# Editing a minibinder against a DUF6922 protein

One phenylalanine stood out on the target, a DUF6922 domain-containing protein from Flavobacteriaceae: both contacting helices of the starting 63-residue minibinder met at its ring.

Target sequence: MKIVSLDLQSIPTVIFWDMDIKKISLNRDYKIIISRILMFTNKAYFDNNIKVLEKKFSVKKIISAVVESTDRISDEICSLLSQKYDITFNSKYSS

Starting binder: SLERALERFIAADEGQDEIIDEIERLLRPEERVYASHMRYMSPKNRKRFARVMLRDAREEAAQ

Predicted complex (target, then binder):
């Protein structure tokens, strides 16, 4: 998945398939939003998507969202995040 | 078509994984990650996810 902005209208609503999109707030629910964007990010779009996230959210908020995430973020994306932020993120769904 | 494959997937009680393979081939490259995650979802969540995909595909076709 590739994102162009964090306008909720521009983010594919399918990544929030299990919740009511009308009740989601960027400021209140930033951890969920970051986690879901990264869950549906593949390697090819990581650099694009992380830049879009960094325009809106501090690196500290992004790190906290990844650490607290219960979503199935791939091992590949966890590795890219660890390299970028010089922090080890443990995949909860490693094979 | 993607819409028809999604309709068959939602209706299916069996053979969902083979239909997910078809969906993946029909998806745009930036959307193929959806199929990857569908394989790990519960049967209930697979159908919920697929229903949202189908709604979005129908809305795009109507524009």
């Amino acid at each position: 998945m590739k994102i162009v902005s964090l306008d909720l209208q521009s983010i594919p609503t399918v990544i929030f398939w299990d919740m009511d999109i009308k009740k989601i707030s960027l400021n209140r629910d930033y951890k969920i939003i970051i986690s879901r964007i990264l869950m549906f990010t593949n390697k090819a779009y990581f650099d694009n998507n992380i830049k879009v996230l960094e325009k809106k959210f501090s690196v500290k908020k992004i790190i906290s969202a990844v650490v607290e995430s219960t979503d199935r973020i791939s091992d590949e994306i966890c590795s890219l995040l660890s390299q970028k932020y010089d922090i080890t993120f443990n995949s909860k769904y490693s094979s | 078509s993607l819409e028809r494959a999604l309709e068959r997937f939602i209706a299916a009680d069996e053979g969902q994984d083979e239909i997910i393979d078809e969906i993946e081939r029909l998806l745009r490259p930036e959307e193929r990650v959806y199929a990857s995650h569908m394989r790990y979802m519960s049967p209930k969540n697979r159908k919920r996810f697929a229903r949202v995909m189908l709604r979005d595909a129908r809305e795009e076709a109507a524009q």

That ring was the target's Phe40. Binder helix 3 also reached the target's Met1, Val14, Met39, Tyr45 and Arg72, while helix 4 lay along Thr13, Val14, Trp17 and Asp18. All structures and binding effects here were computed, and none was measured. Each round edited the reference, meaning the best design up to that point, and was compared with it. Edited positions always belong to the binder.

## Round 1: H37Q and V52A

His37, in helix 3, hydrogen-bonded to the backbone of target Met39 and lay against Met39, Phe40 and Arg72. Val52, in helix 4, touched target Val14 and Trp17. The pair was computed to be favorable and became the reference.

Gln37 kept the Met39 bond and added one to the Arg72 backbone. Ala52 touched only Val14, binder Met53 reached Val14 too, and binder Arg55 lost its bond to target Thr13. The flexible amide of glutamine may suit these backbone groups, though neither edit was tested alone.

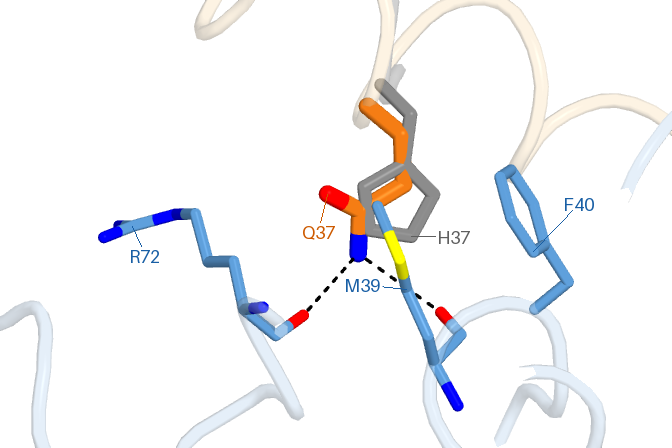
H37Q beside target Met39, Phe40 and Arg72, with the old side chain gray, the new one orange and target residues blue. The close-ups each come from a single predicted structure, whose polar contacts are dashed; the text follows the consensus of the predictions, so the two can differ.

## Round 2: M41L, F49W and M53Y

Met41, in the loop after helix 3, rested on target Trp17. In helix 4, Phe49 contacted target Val14, Trp17 and Phe40, and Met53 touched Val14. The variant scored far below the reference and was dropped.

It could not be placed reliably on the target. Larger rings and a branched side chain may have crowded this hydrophobic patch, but the cause was not isolated.

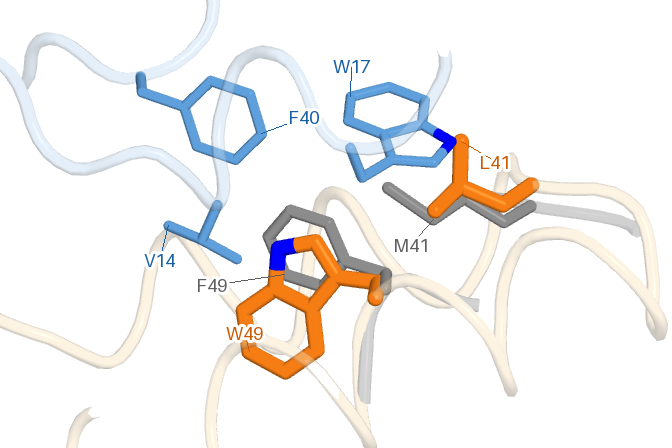
F49W and M41L with target Val14, Trp17 and Phe40.

## Round 3: P29Y

Pro29, in helix 3, only grazed target Asn42. Tyrosine was predicted to be helpful and was carried forward.

Its ring lay against target Ala44 and Tyr45, probably covering nonpolar surface that the compact proline could not reach.

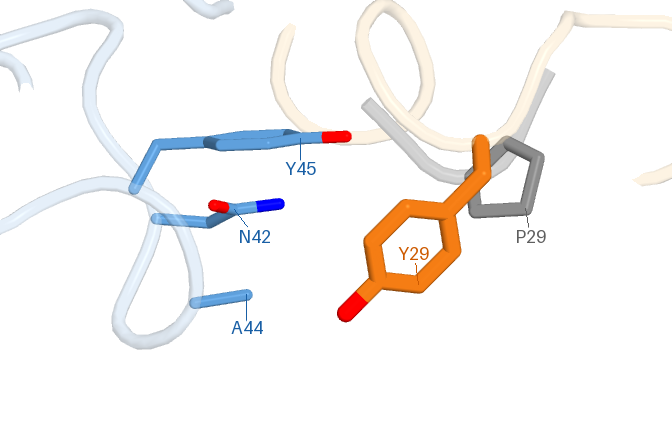
P29Y with target Asn42, Ala44 and Tyr45.

## Round 4: Y29P, Q37Y and N45D

Tyr29 covered target Ala44 and Tyr45, Gln37 bonded to the backbone of target Met39 and Arg72, and Asn45, in helix 4, brushed target Trp17. Together the edits were computed to be strongly unfavorable, and the reference stood.

No dependable binding arrangement emerged. Restoring proline presumably gave up the previous gain, while the effects of the ring at 37 and the charge at 45 could not be separated.

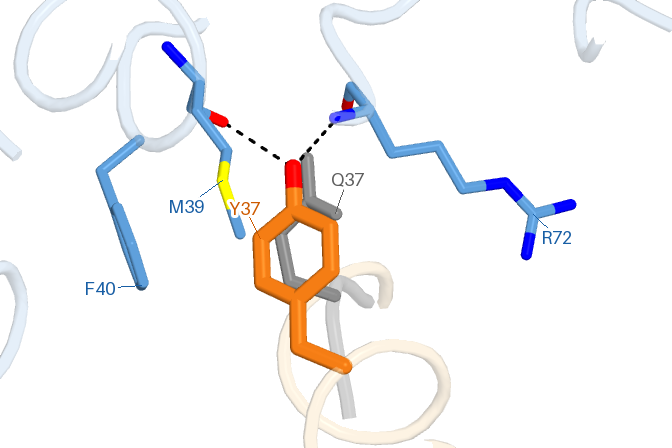
Q37Y with target Met39, Phe40 and Arg72.

## Round 5: R48Y

Arg48, in helix 4, lay against target Asp18. The tyrosine variant scored below the reference and was set aside.

Tyr48 left Asp18 and only skimmed target Trp17. It may have given up an attraction between opposite charges while burying too little of its ring to compensate.

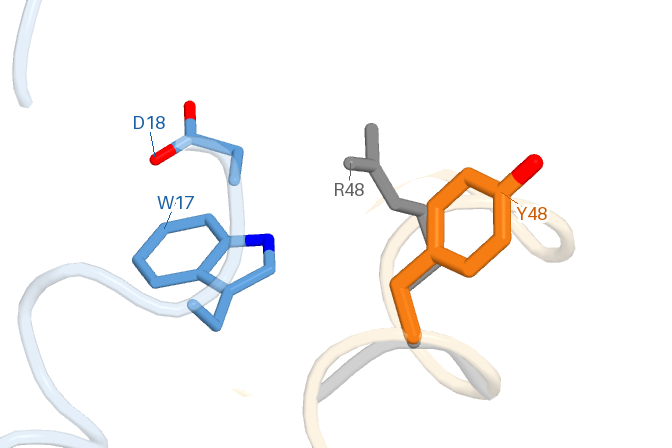
R48Y with target Trp17 and Asp18.

## Round 6: F49Q and M53L

Phe49 sat among target Val14, Trp17 and Phe40, with Met53 alongside on Val14. These edits were predicted to be very harmful and were not kept.

The position of the binder became uncertain. A polar amide would be a poor substitute for a phenyl ring among nonpolar neighbors, although Leu53 may have contributed.

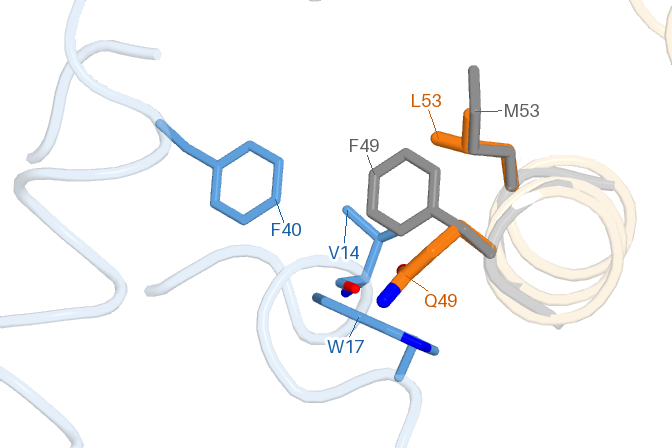
F49Q and M53L, laid onto the earlier design's pose, with target Val14, Trp17 and Phe40.

## Round 7: N45M

Asn45 made only glancing contact with target Trp17. Methionine scored about level with the reference, which kept asparagine.

Met45 touched the tryptophan just as lightly, so the extra hydrophobic length apparently found little to cover.

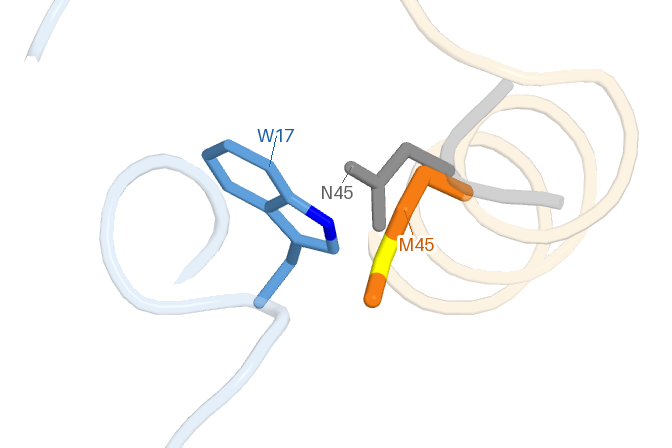
N45M with target Trp17.

## Round 8: D56A

Asp56, in helix 4, lay just within reach of target Thr13 and Val14. Alanine was computed to be favorable, giving a new reference.

Ala56 still grazed Val14, and binder Ala52 lost its contact there. The contacts did not explain the gain. Removing a charge beside nonpolar Val14, or the preference of alanine for helices, may have helped.

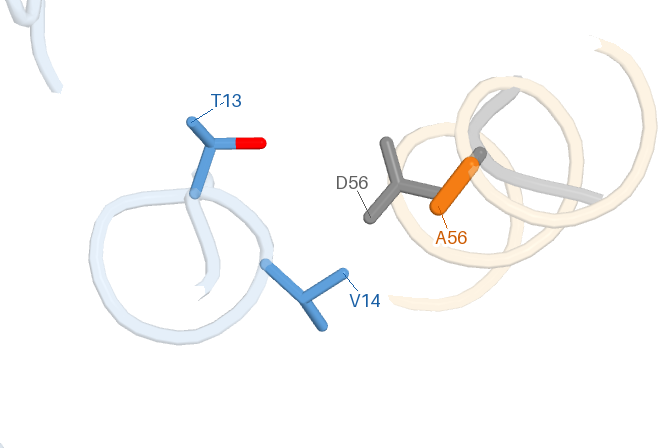
D56A with target Thr13 and Val14.

## Round 9: E30S, N45V and R48E

Glu30, in helix 3, formed a backbone-to-backbone hydrogen bond with target Met1 and leaned on target Tyr45. Binder Asn45 brushed target Trp17, and Arg48 met target Asp18. The combination scored above the reference and replaced it.

Ser30 kept the same contacts, as a backbone bond needs no particular side chain. Val45 settled against Trp17, while Glu48 left Asp18 and lightly touched Trp17. Closer nonpolar contact at 45 was a plausible but unisolated cause. The Asp18 contact was evidently dispensable in this setting.

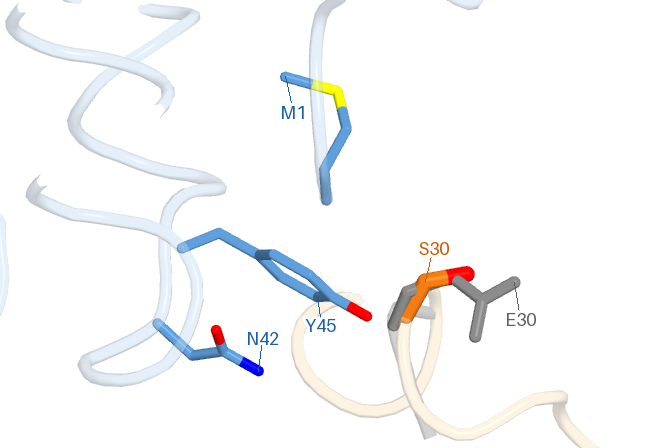
E30S with target Met1, Asn42 and Tyr45.

## Round 10: Y34I

Tyr34, in helix 3, spanned target Val14 and Phe40. Isoleucine was predicted to be very harmful and was discarded.

Ile34 kept Phe40 but exchanged Val14 for target Met1. Binder Val33 gained target Asn42, and Tyr29 came away from Ala44 and Tyr45. The shorter, branched side chain seemed to let the helix shift.

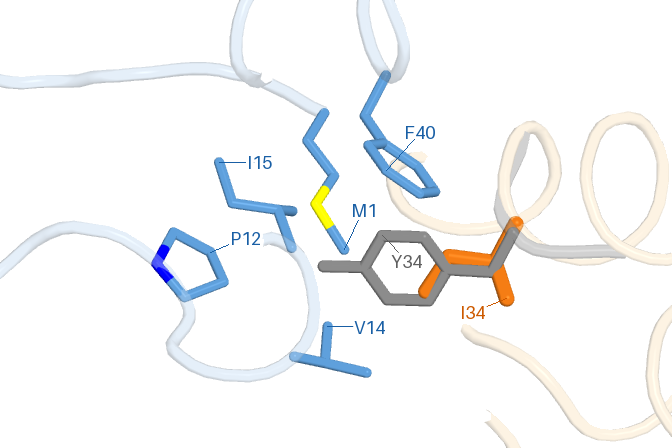
Y34I with target Met1, Pro12, Val14, Ile15 and Phe40.

## Round 11: Q37Y

Gln37 bonded to the backbone of target Met39 and Arg72 while touching Met39 and Phe40. With tyrosine as the only edit, the design scored far below the reference, so glutamine stayed.

The complex could not be modelled with confidence. A long, rigid ring probably suited this spot less well than a slim amide, and it could have been enough to explain round 4.

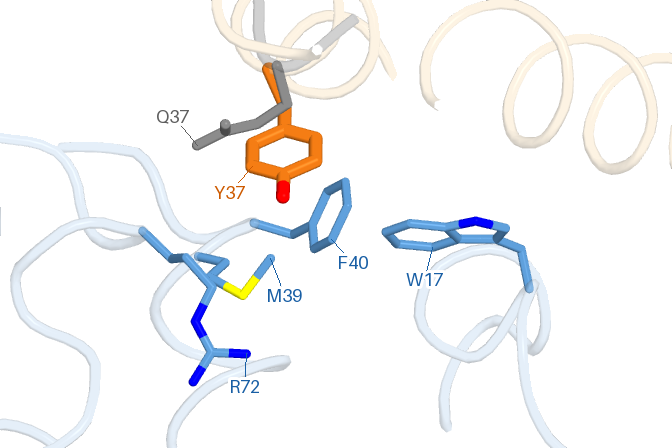
Q37Y with target Trp17, Met39, Phe40 and Arg72.

## Round 12: M41V

Met41 reached from its loop to target Trp17. Valine was computed to be strongly unfavorable and was not adopted.

No reliable placement was found. Valine is shorter and branched, and may have lacked the reach and flexibility to follow the indole ring. The leucine in round 2 was also branched, though it came with other edits.

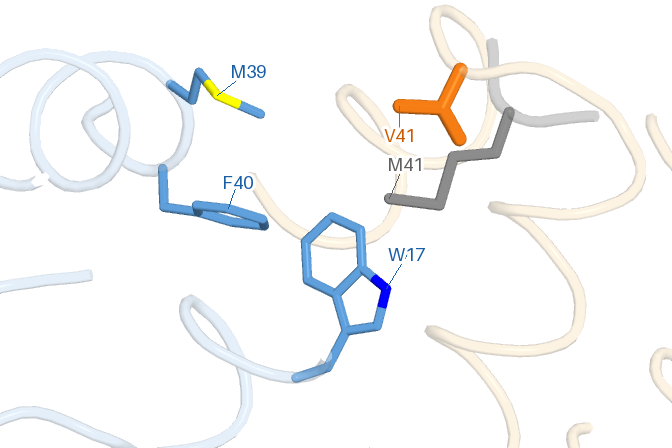
M41V with target Trp17, Met39 and Phe40.

## Round 13: Y34H

Tyr34 lay across target Val14 and Phe40. The histidine variant scored far below the reference, which was retained.

His34 touched the same residues, so the contacts alone did not account for the drop. Its smaller, more polar ring probably covered this nonpolar surface less well.

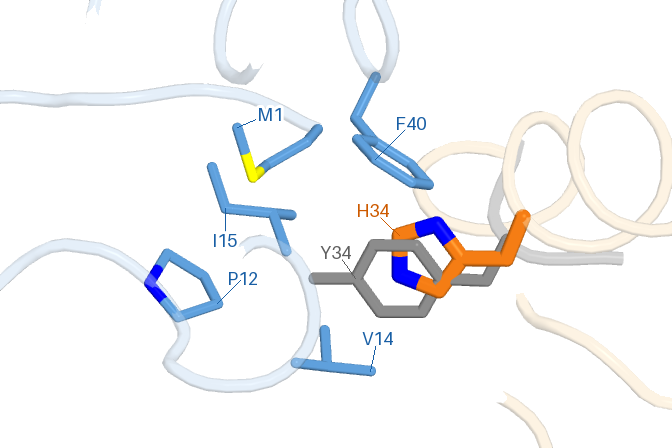
Y34H with target Met1, Pro12, Val14, Ile15 and Phe40.

## Round 14: Q37W

Gln37 sat by target Phe40, bonded to the Met39 and Arg72 backbone. Tryptophan was predicted to be very harmful and went no further.

The binder had no well-defined position. As with tyrosine, a large rigid ring seemed ill suited to a spot that had accepted histidine and glutamine.

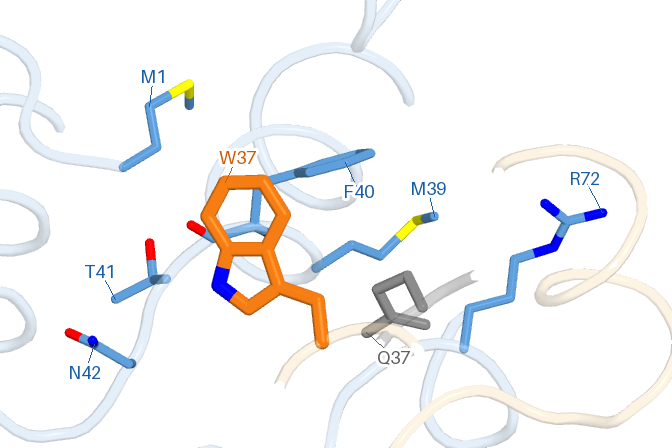
Q37W with target Met1, Met39, Phe40, Thr41, Asn42 and Arg72.

## Round 15: Y34W and M53F

Tyr34 contacted target Val14 and Phe40, while Met53 by now only skimmed Val14. The pair was computed to be strongly unfavorable, leaving the reference unchanged.

Trp34 kept those contacts and added target Pro12, and Phe53 pressed on Val14, but binder Tyr29 lost target Tyr45. The added bulk, from either edit or both, may have pushed helix 3 out of position.

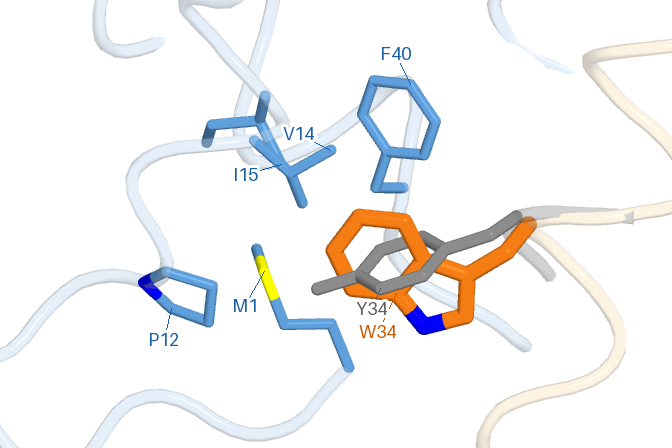
Y34W with target Met1, Pro12, Val14, Ile15 and Phe40.

## Round 16: V33I

Val33, in helix 3, rested against target Phe40. Isoleucine was predicted to be harmless but brought no clear gain, and valine remained.

Ile33 made the same contact, suggesting room for an extra methylene group but little use for it.

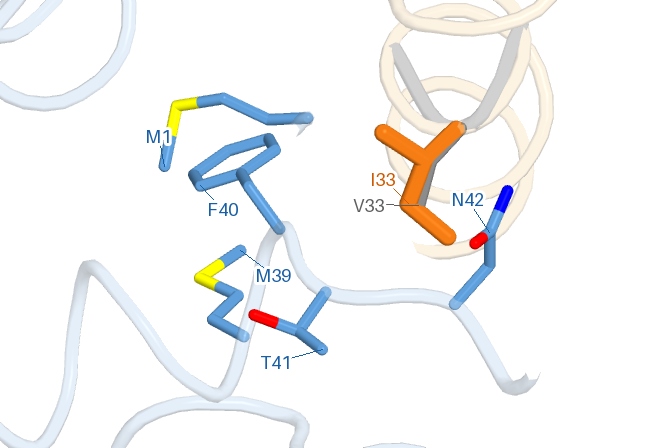
V33I with target Met1, Met39, Phe40, Thr41 and Asn42.

## Round 17: S30E, Q37Y and Y40M

Ser30 met target Met1 and Tyr45, Gln37 bonded to the Met39 and Arg72 backbone, and binder Tyr40, in helix 3, lay on target Arg72. The variant scored far below the reference and was dropped.

Every new residue kept its predecessor's contacts, including the hydrogen bonds at 37, so these did not explain the result. Tyr37 was the likeliest cause given round 11, though Met40 also gave up a possible cation–π interaction with the arginine.

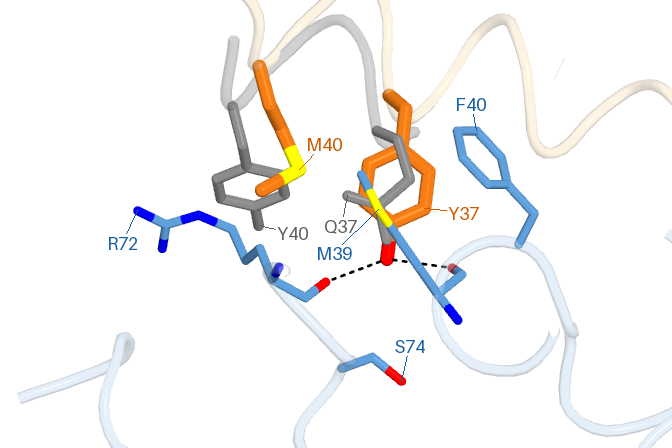
Q37Y and Y40M with target Met39, Phe40, Arg72 and Ser74.

## The final design

The best design came from round 9 and carried P29Y, E30S, H37Q, N45V, R48E, V52A and D56A. It scored far above the start, with a confidently predicted interface in which Ala52 now touched target Trp17.

Final binder: SLERALERFIAADEGQDEIIDEIERLLRYSERVYASQMRYMSPKVRKEFARAMLRAAREEAAQ

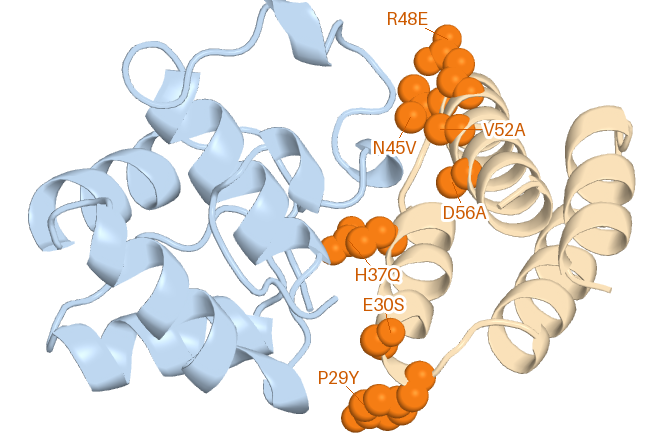
The whole final complex, with the target pale blue, the binder pale orange and side chains that differ from the start as orange spheres.

## What this target wants from a binder

The predictions favored close nonpolar cover of target Val14, Trp17 and Phe40. Binder Tyr34 and flexible Met41 carried this patch together with Phe49, although Phe49 was only ever changed alongside other residues. Valine or isoleucine served at 33, and small nonpolar side chains at 45 and 52 bordered Trp17.

Around the patch, the predictions favored glutamine at 37 for the Met39 and Arg72 backbone, tyrosine at 29 for Ala44 and Tyr45, and alanine over aspartate at 56. Position 30 bonded to target Met1 through its backbone, and Tyr40 covered target Arg72, though neither was tested alone.

The predictions argued against large rings at 37, isoleucine or histidine at 34, valine at 41 and tyrosine at 48. They also disfavored every combination that added bulk around target Val14, even when it brought new contacts.